Edits to a nanobody directed at the bacterial Trp operon repressor

Target, the Trp operon repressor: MQQDFKELIQILLEIDNPADMECFLEEILTPSEKKDVILRWKLLKMVHSGMPQRQIASNLRISLCKITRGSKILKNPDSTCKRFLDRGLSEDTK

Starting nanobody (VHH), numbered sequentially rather than by an antibody scheme: EVQLVESGGGLVQPGGSLTLSCAASGFTISDYSVAWYRQAPGKKRELVAGVTGPDLKFYMDSVKGRFTISRDNAKNSVYLQMNSLRAEDTAVYYCAAWLSDDDAGLDHYWGQGTLVTVSS

Predicted structure:
Amino acid sequence: MQQDFKELIQILLEIDNPADMECFLEEILTPSEKKDVILRWKLLKMVHSGMPQRQIASNLRISLCKITRGSKILKNPDSTCKRFLDRGLSEDTK
Amino acid sequence: EVQLVESGGGLVQPGGSLTLSCAASGFTISDYSVAWYRQAPGKKRELVAGVTGPDLKFYMDSVKGRFTISRDNAKNSVYLQMNSLRAEDTAVYYCAAWLSDDDAGLDHYWGQGTLVTVSS
């Protein structure tokens, strides 16, 4: 399992355009898994923005448990998610 | 004085478009997160869309694909482009701005609102 994950990471690093990345992810993820990943990213952006957690939960209609998990990720000073949220998107992705 | 001022509301037909503006005065919007909210008659204020300081955007499902939030730091403003408008988009639209960092308190500023009416 750990080796298979390393191989997946290597493939993801080799994909260099949005169309191929979108196709790859849509093939490997179920529709439900894709929705969950998108929601987790939206959630992280909202938590990072400083929006009150109960407001996030109400507007996204999700549990505070999912919000708390995202908040813990961002409180870790070594978080990769925090680093990219702090940076924003590079100019080439616009 | 510190203010956020919304503008650009009006009466529009279903399927039409409007651009709302949120202009900041008395402070620099570039470091702030900004979100648009709306309140329809008899309903609670709800989030519509937001943009973080680093220009990451998020949208509620009800407006995704129809609305676009954008930031113009040179004009000290945030915009909401609303396309394919529907009757259910009728509301007073407010912008809010706040600072977010890991440990600091939040400064929240609210505009006074701009009315959008979508009616045939």

All structures and outcomes described here are computed predictions, and no binding has been measured.

For the L56->S/F58->Q mutant, binding to the target is predicted to deteriorate sharply. In CDR2 of the starting design, L56 lies against target K45, L85, G88 and L89, and F58 against target K45, M46 and M51. The smaller, polar replacements probably give up this hydrophobic packing, although their separate effects are unknown. The mutant cannot be placed reliably on the target, and the starting sequence remains the working design.

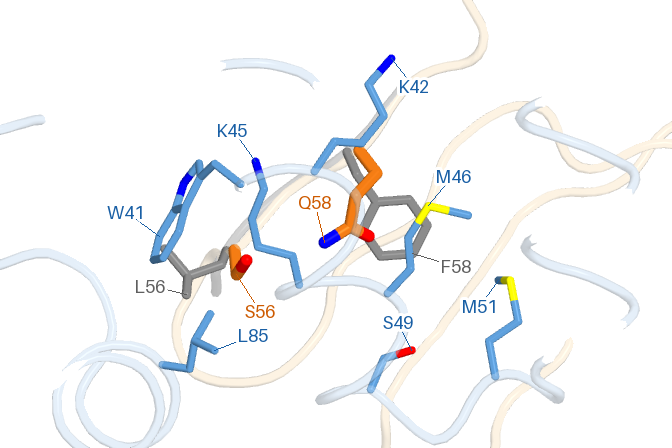
L56->S/F58->Q overlaid on the earlier pose near target K45, M46, M51 and L85, with old side chains gray, new ones orange and target residues blue. Each close-up shows one of several predicted models, with close polar atoms joined by dashes; the description keeps to bonds found in a majority of the models.

P54->L/L106->V, when compared with the working design, produces much looser predicted binding. Binder P54 in CDR2 rests on target D86, whereas L106 in CDR3 only grazes target G50. Leucine removes the proline ring that restricts the CDR2 backbone, and valine shortens a peripheral side chain. No dependable pose emerges to show which matters, and neither edit is kept.

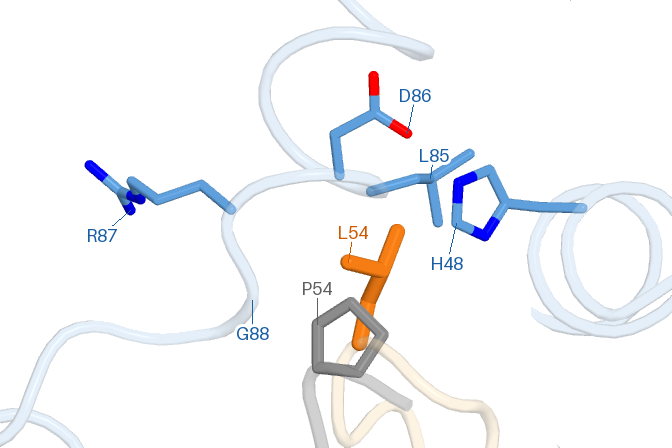
P54->L overlaid on the earlier pose, near target H48, L85 and D86.

The binder carrying P54->G/S100->V is expected to underperform the working design by a wide margin. Glycine removes the ring that meets target D86, while valine puts a branched, nonpolar group where serine brushes target S49 and G50. Either could contribute to the loss of a well-defined complex, and both are discarded.

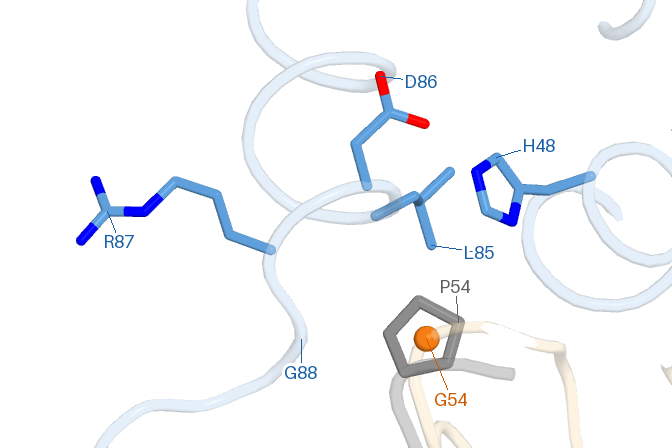
P54->G beside target H48, L85 and D86.

For the P54->K/D55->W mutant, predicted binding persists essentially unchanged. Binder K54 trades the proline's packing against target D86 for a backbone-to-backbone hydrogen bond with target L89. Binder W55 reaches target E91, where the aspartate has no lasting contact. These gains may offset the loss of proline, but the working design stays as it is.

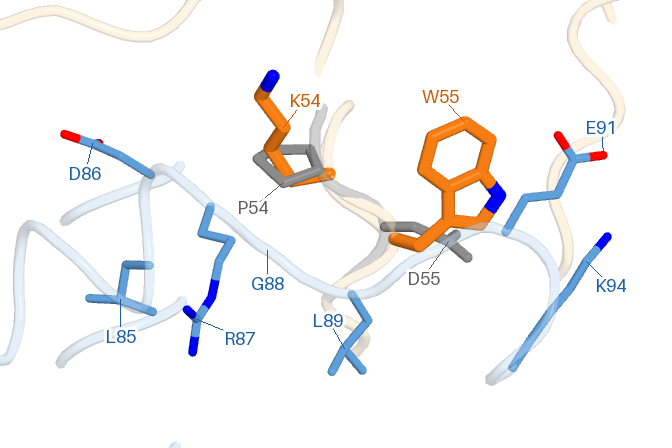
P54->K/D55->W near target D86, L89 and E91.

K57->E/D102->W produces far looser modelled binding than the working design. Binder K57 hydrogen-bonds to target K45 through its backbone, and binder D102 has no stable partner on the target. The edits reverse one charge and replace another with a bulky ring, but the original contacts do not explain why the pose becomes uncertain. The pair is dropped.

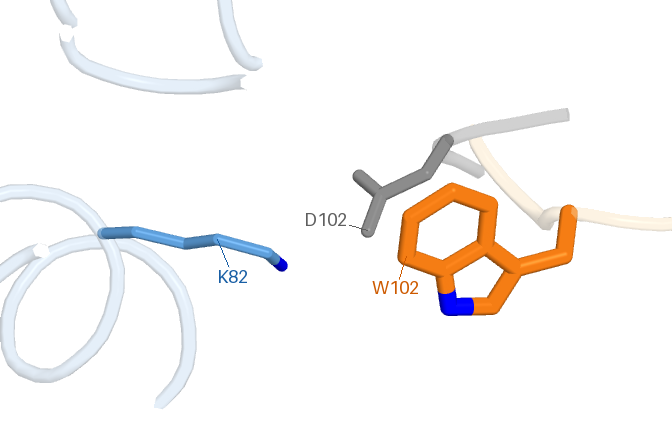
D102->W overlaid on the earlier pose, near target K82.

Carrying W98->Y, the binder is predicted to fall far short of the working design. W98 in CDR3 covers target S49, G50 and M51 and hydrogen-bonds to the S49 backbone. Tyrosine is smaller and places its hydrogen-bond donor differently, so in this sequence it may be unable to replace those interactions. No reliable pose is found, and tryptophan is retained.

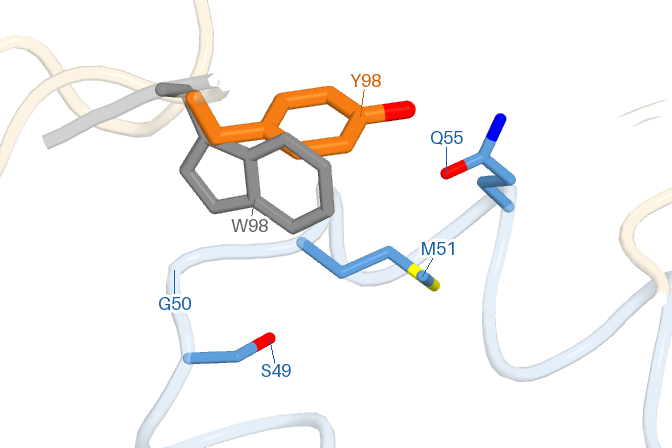
W98->Y overlaid on the earlier pose, with target S49, G50, M51 and Q55.

For the K57->T mutant, computed binding deteriorates greatly. The hydrogen bond from binder K57 to target K45 uses backbone atoms that threonine also has, so it does not account for the failure to find a settled pose. A β-branched residue or the lost charge might disturb CDR2 indirectly. Lysine stays.

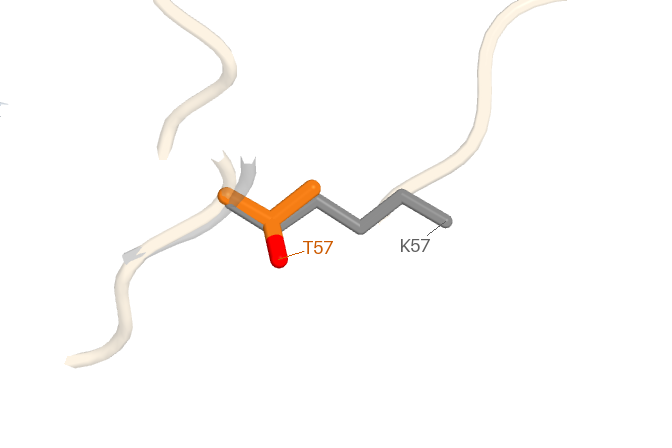
K57->T overlaid on the earlier pose, with no target residue close enough to draw.

P54->N produces much weaker predicted binding than the working design. A more flexible, polar residue replaces the proline resting on target D86, and the binder no longer has a clear placement. A change at position 54 is thus enough to upset this design, perhaps by altering the local backbone without a compensating contact. The edit is not kept.

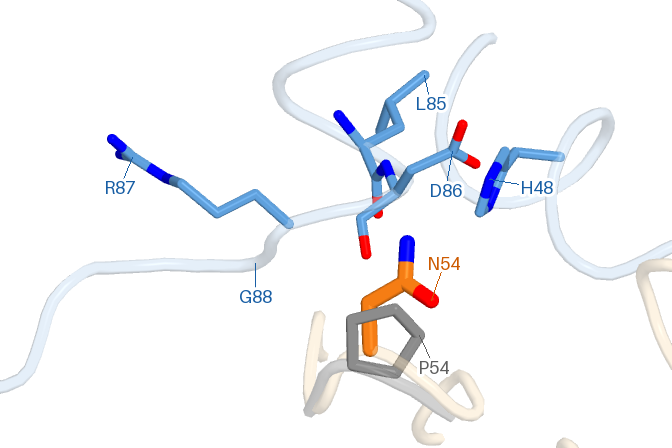
P54->N overlaid on the earlier pose, near target H48, D86 and R87.

The binder carrying D101->T/L106->N is predicted to outperform the working design. Neither new CDR3 residue contacts the target consistently, and the faint contact of binder L106 with target G50 disappears, so direct contacts do not explain the gain. Removing a negative charge or a hydrophobic side chain may favor a suitable loop shape. Both edits enter the working design.

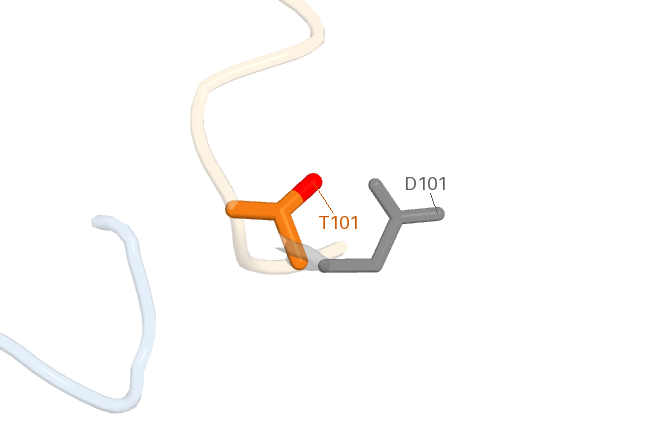
D101->T, with no target residue close enough to draw.

For the L56->G mutant, binding is expected to deteriorate severely. Glycine deletes the side chain lying among target K45, L85, G88 and L89, and the complex becomes ill-defined. Together with the earlier mutant containing serine here, this single edit suggests that the patch needs a substantial hydrophobic group. Leucine is retained.

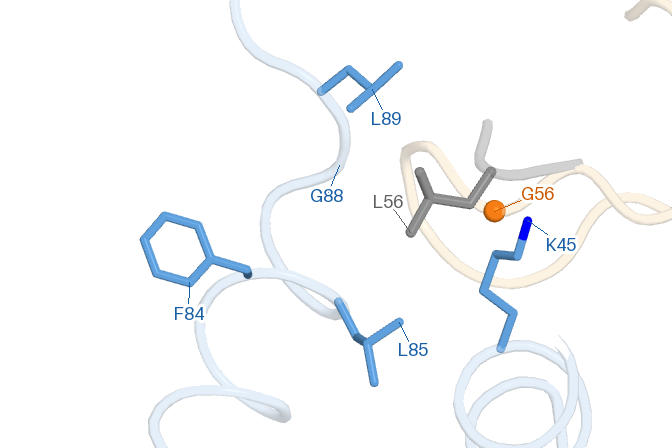
L56->G overlaid on the earlier pose, among target K45, L85, G88 and L89.

S33->V/S100->R, compared with the working design, produces far looser computed binding. Binder S33 in CDR1 hydrogen-bonds to the backbone of target S49, and binder S100 now sits against the same residue. Valine has no hydroxyl and arginine needs much more room, so either could spoil this close approach. The mutant has no trustworthy pose and is set aside.

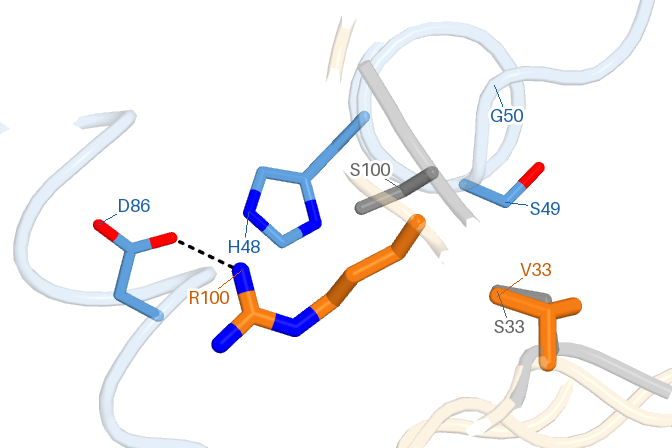
S33->V/S100->R around target H48, S49, G50 and D86.

Carrying W98->Y, now alongside T101 and N106, the binder is predicted to outperform the working design. Y98 gives up the hydrogen bond to the target S49 backbone but keeps the packing against target G50 and M51, extends it to P52 and hydrogen-bonds to target Q55. Binder T52 loses its contact with target S49. The same edit fares very poorly in the starting sequence, which suggests that the altered CDR3 lets tyrosine sit differently. Y98 is carried forward.

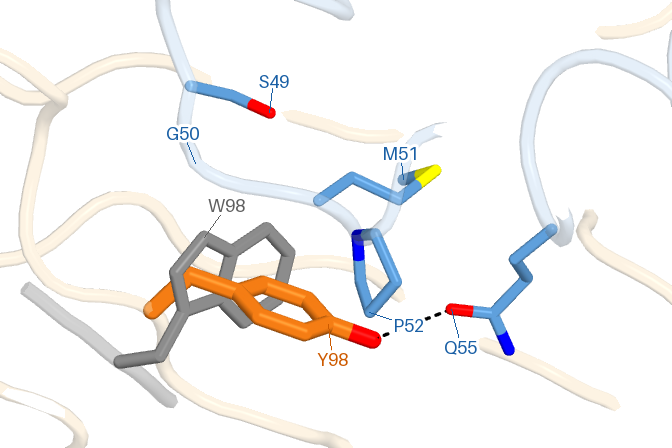
W98->Y beside target S49, G50, M51, P52 and Q55.

For the D55->P/L99->I mutant, modelled binding deteriorates. Marginal contacts vanish between binder position 55 and target K94, and between binder position 99 and target S49 and G50. Binder P54 also leaves target H48 and meets target R87 and G88. A second consecutive proline may reshape CDR2, though the isoleucine could contribute too. Neither edit is kept.

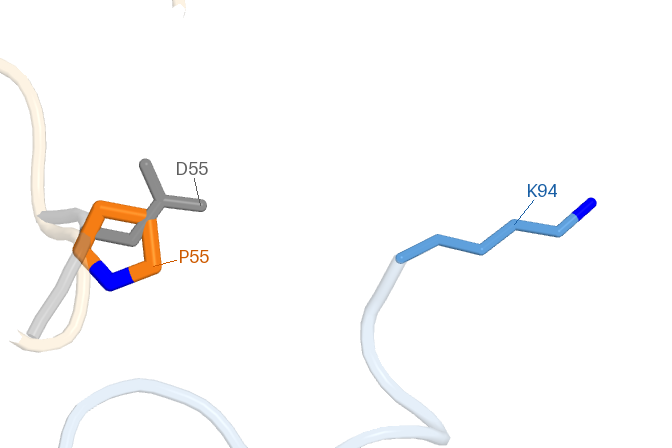
D55->P near target K94.

P54->S produces much looser predicted binding than the working design. The proline at this stage rests against both target H48 and D86, and with serine no convincing pose is obtained. As with asparagine, the packing or rigidity of the ring appears hard to spare when nothing else changes. The working design is unaltered.

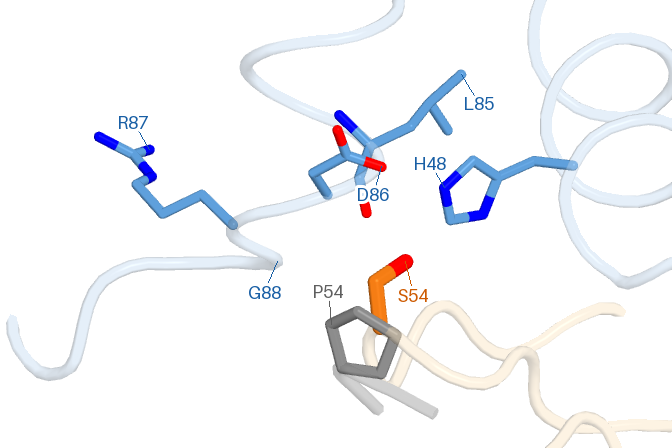
P54->S overlaid on the earlier pose, near target H48, L85 and D86.

The binder carrying D31->R/P54->S is expected to bind better than the working design. Binder S54 replaces the packing against target H48 and D86 with a hydrogen bond to the backbone of target L85. Because serine alone is strongly unfavorable, R31 in CDR1 makes the difference, yet it has no persistent target contact that would explain how, and it is not tested by itself. Both edits join the working design.

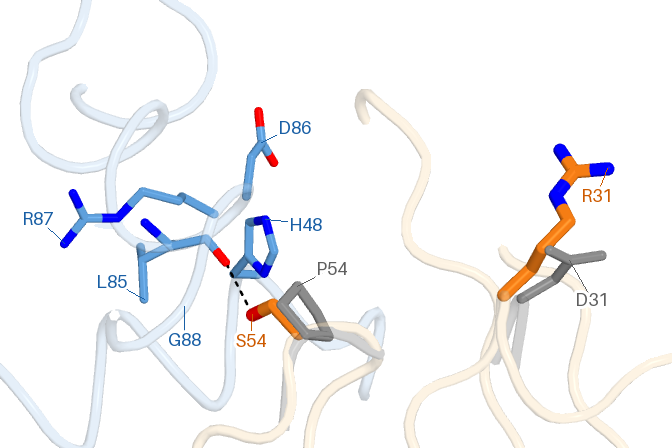
D31->R/P54->S with target H48, L85 and D86.

For the S33->M/N106->T mutant, predicted binding deteriorates markedly. Binder M33 lies against target S49 and M51 but lacks serine's hydrogen bond to the S49 backbone, while binder T106 settles against target G50. Elsewhere, binder Y37 gains a hydrogen bond to target N59 and binder T52 meets target K45. However, binder L47 loses its backbone hydrogen bond to target N59, and binder F58 parts from target M51. The longer methionine may push the interface out of register, although the two edits are not separated. Both are discarded.

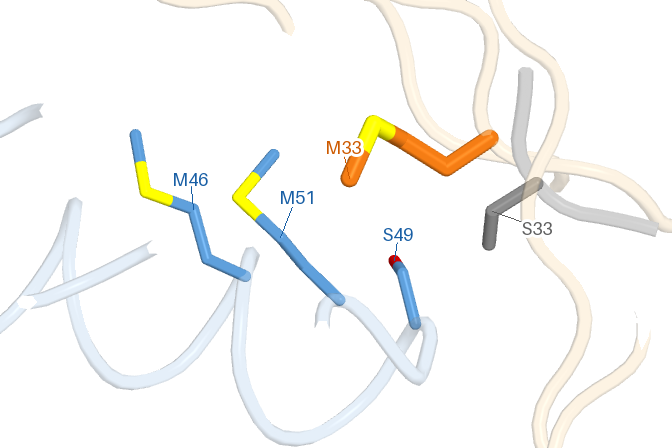
S33->M near target M46, S49 and M51.

The best design overall carries D31->R/P54->S/W98->Y/D101->T/L106->N. It has a confidently modelled interface and is predicted to bind far better than the starting nanobody.

Its sequence is: EVQLVESGGGLVQPGGSLTLSCAASGFTISRYSVAWYRQAPGKKRELVAGVTGSDLKFYMDSVKGRFTISRDNAKNSVYLQMNSLRAEDTAVYYCAAYLSTDDAGNDHYWGQGTLVTVSS

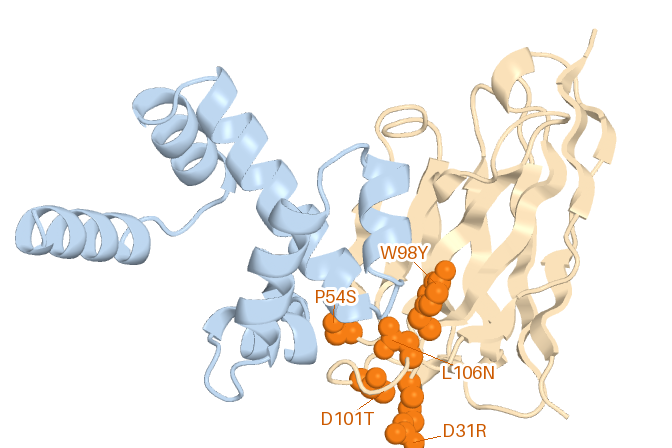
The whole final complex, with the target pale blue, the binder pale orange and side chains that differ from the start as orange spheres.

Against this target, the predictions favor hydrophobic bulk in CDR2, with binder L56 against target K45, L85 and G88, and an aromatic F58 against target K45, M46 and M51. The backbones of binder K57 and Y59 hydrogen-bond to target K45 and K42, respectively, and lysine is preferred at 57 even though its contact is through the backbone. Unedited framework residues extend the interface: Y37 hydrogen-bonds to target Q55, L47 meets target M51 and N59, M60 meets target L60, and D61 forms a salt bridge with target K42.

Around target H48 to P52, the predictions favor small polar side chains together with an aromatic ring. Binder S33 and S100 hydrogen-bond to the backbones of target S49 and H48, respectively, while binder Y98 covers target G50, M51 and P52, without its earlier bond to Q55. Two binder preferences depend on context: Y98 is favored alongside T101 and N106, and S54 alongside R31, although none of these partners holds a firm target contact. The changes to avoid are shrinking L56, replacing K57 and exchanging P54 on its own. Paired edits also argue, less directly, against a polar residue at 58, proline at 55 and larger side chains at 33 or 100.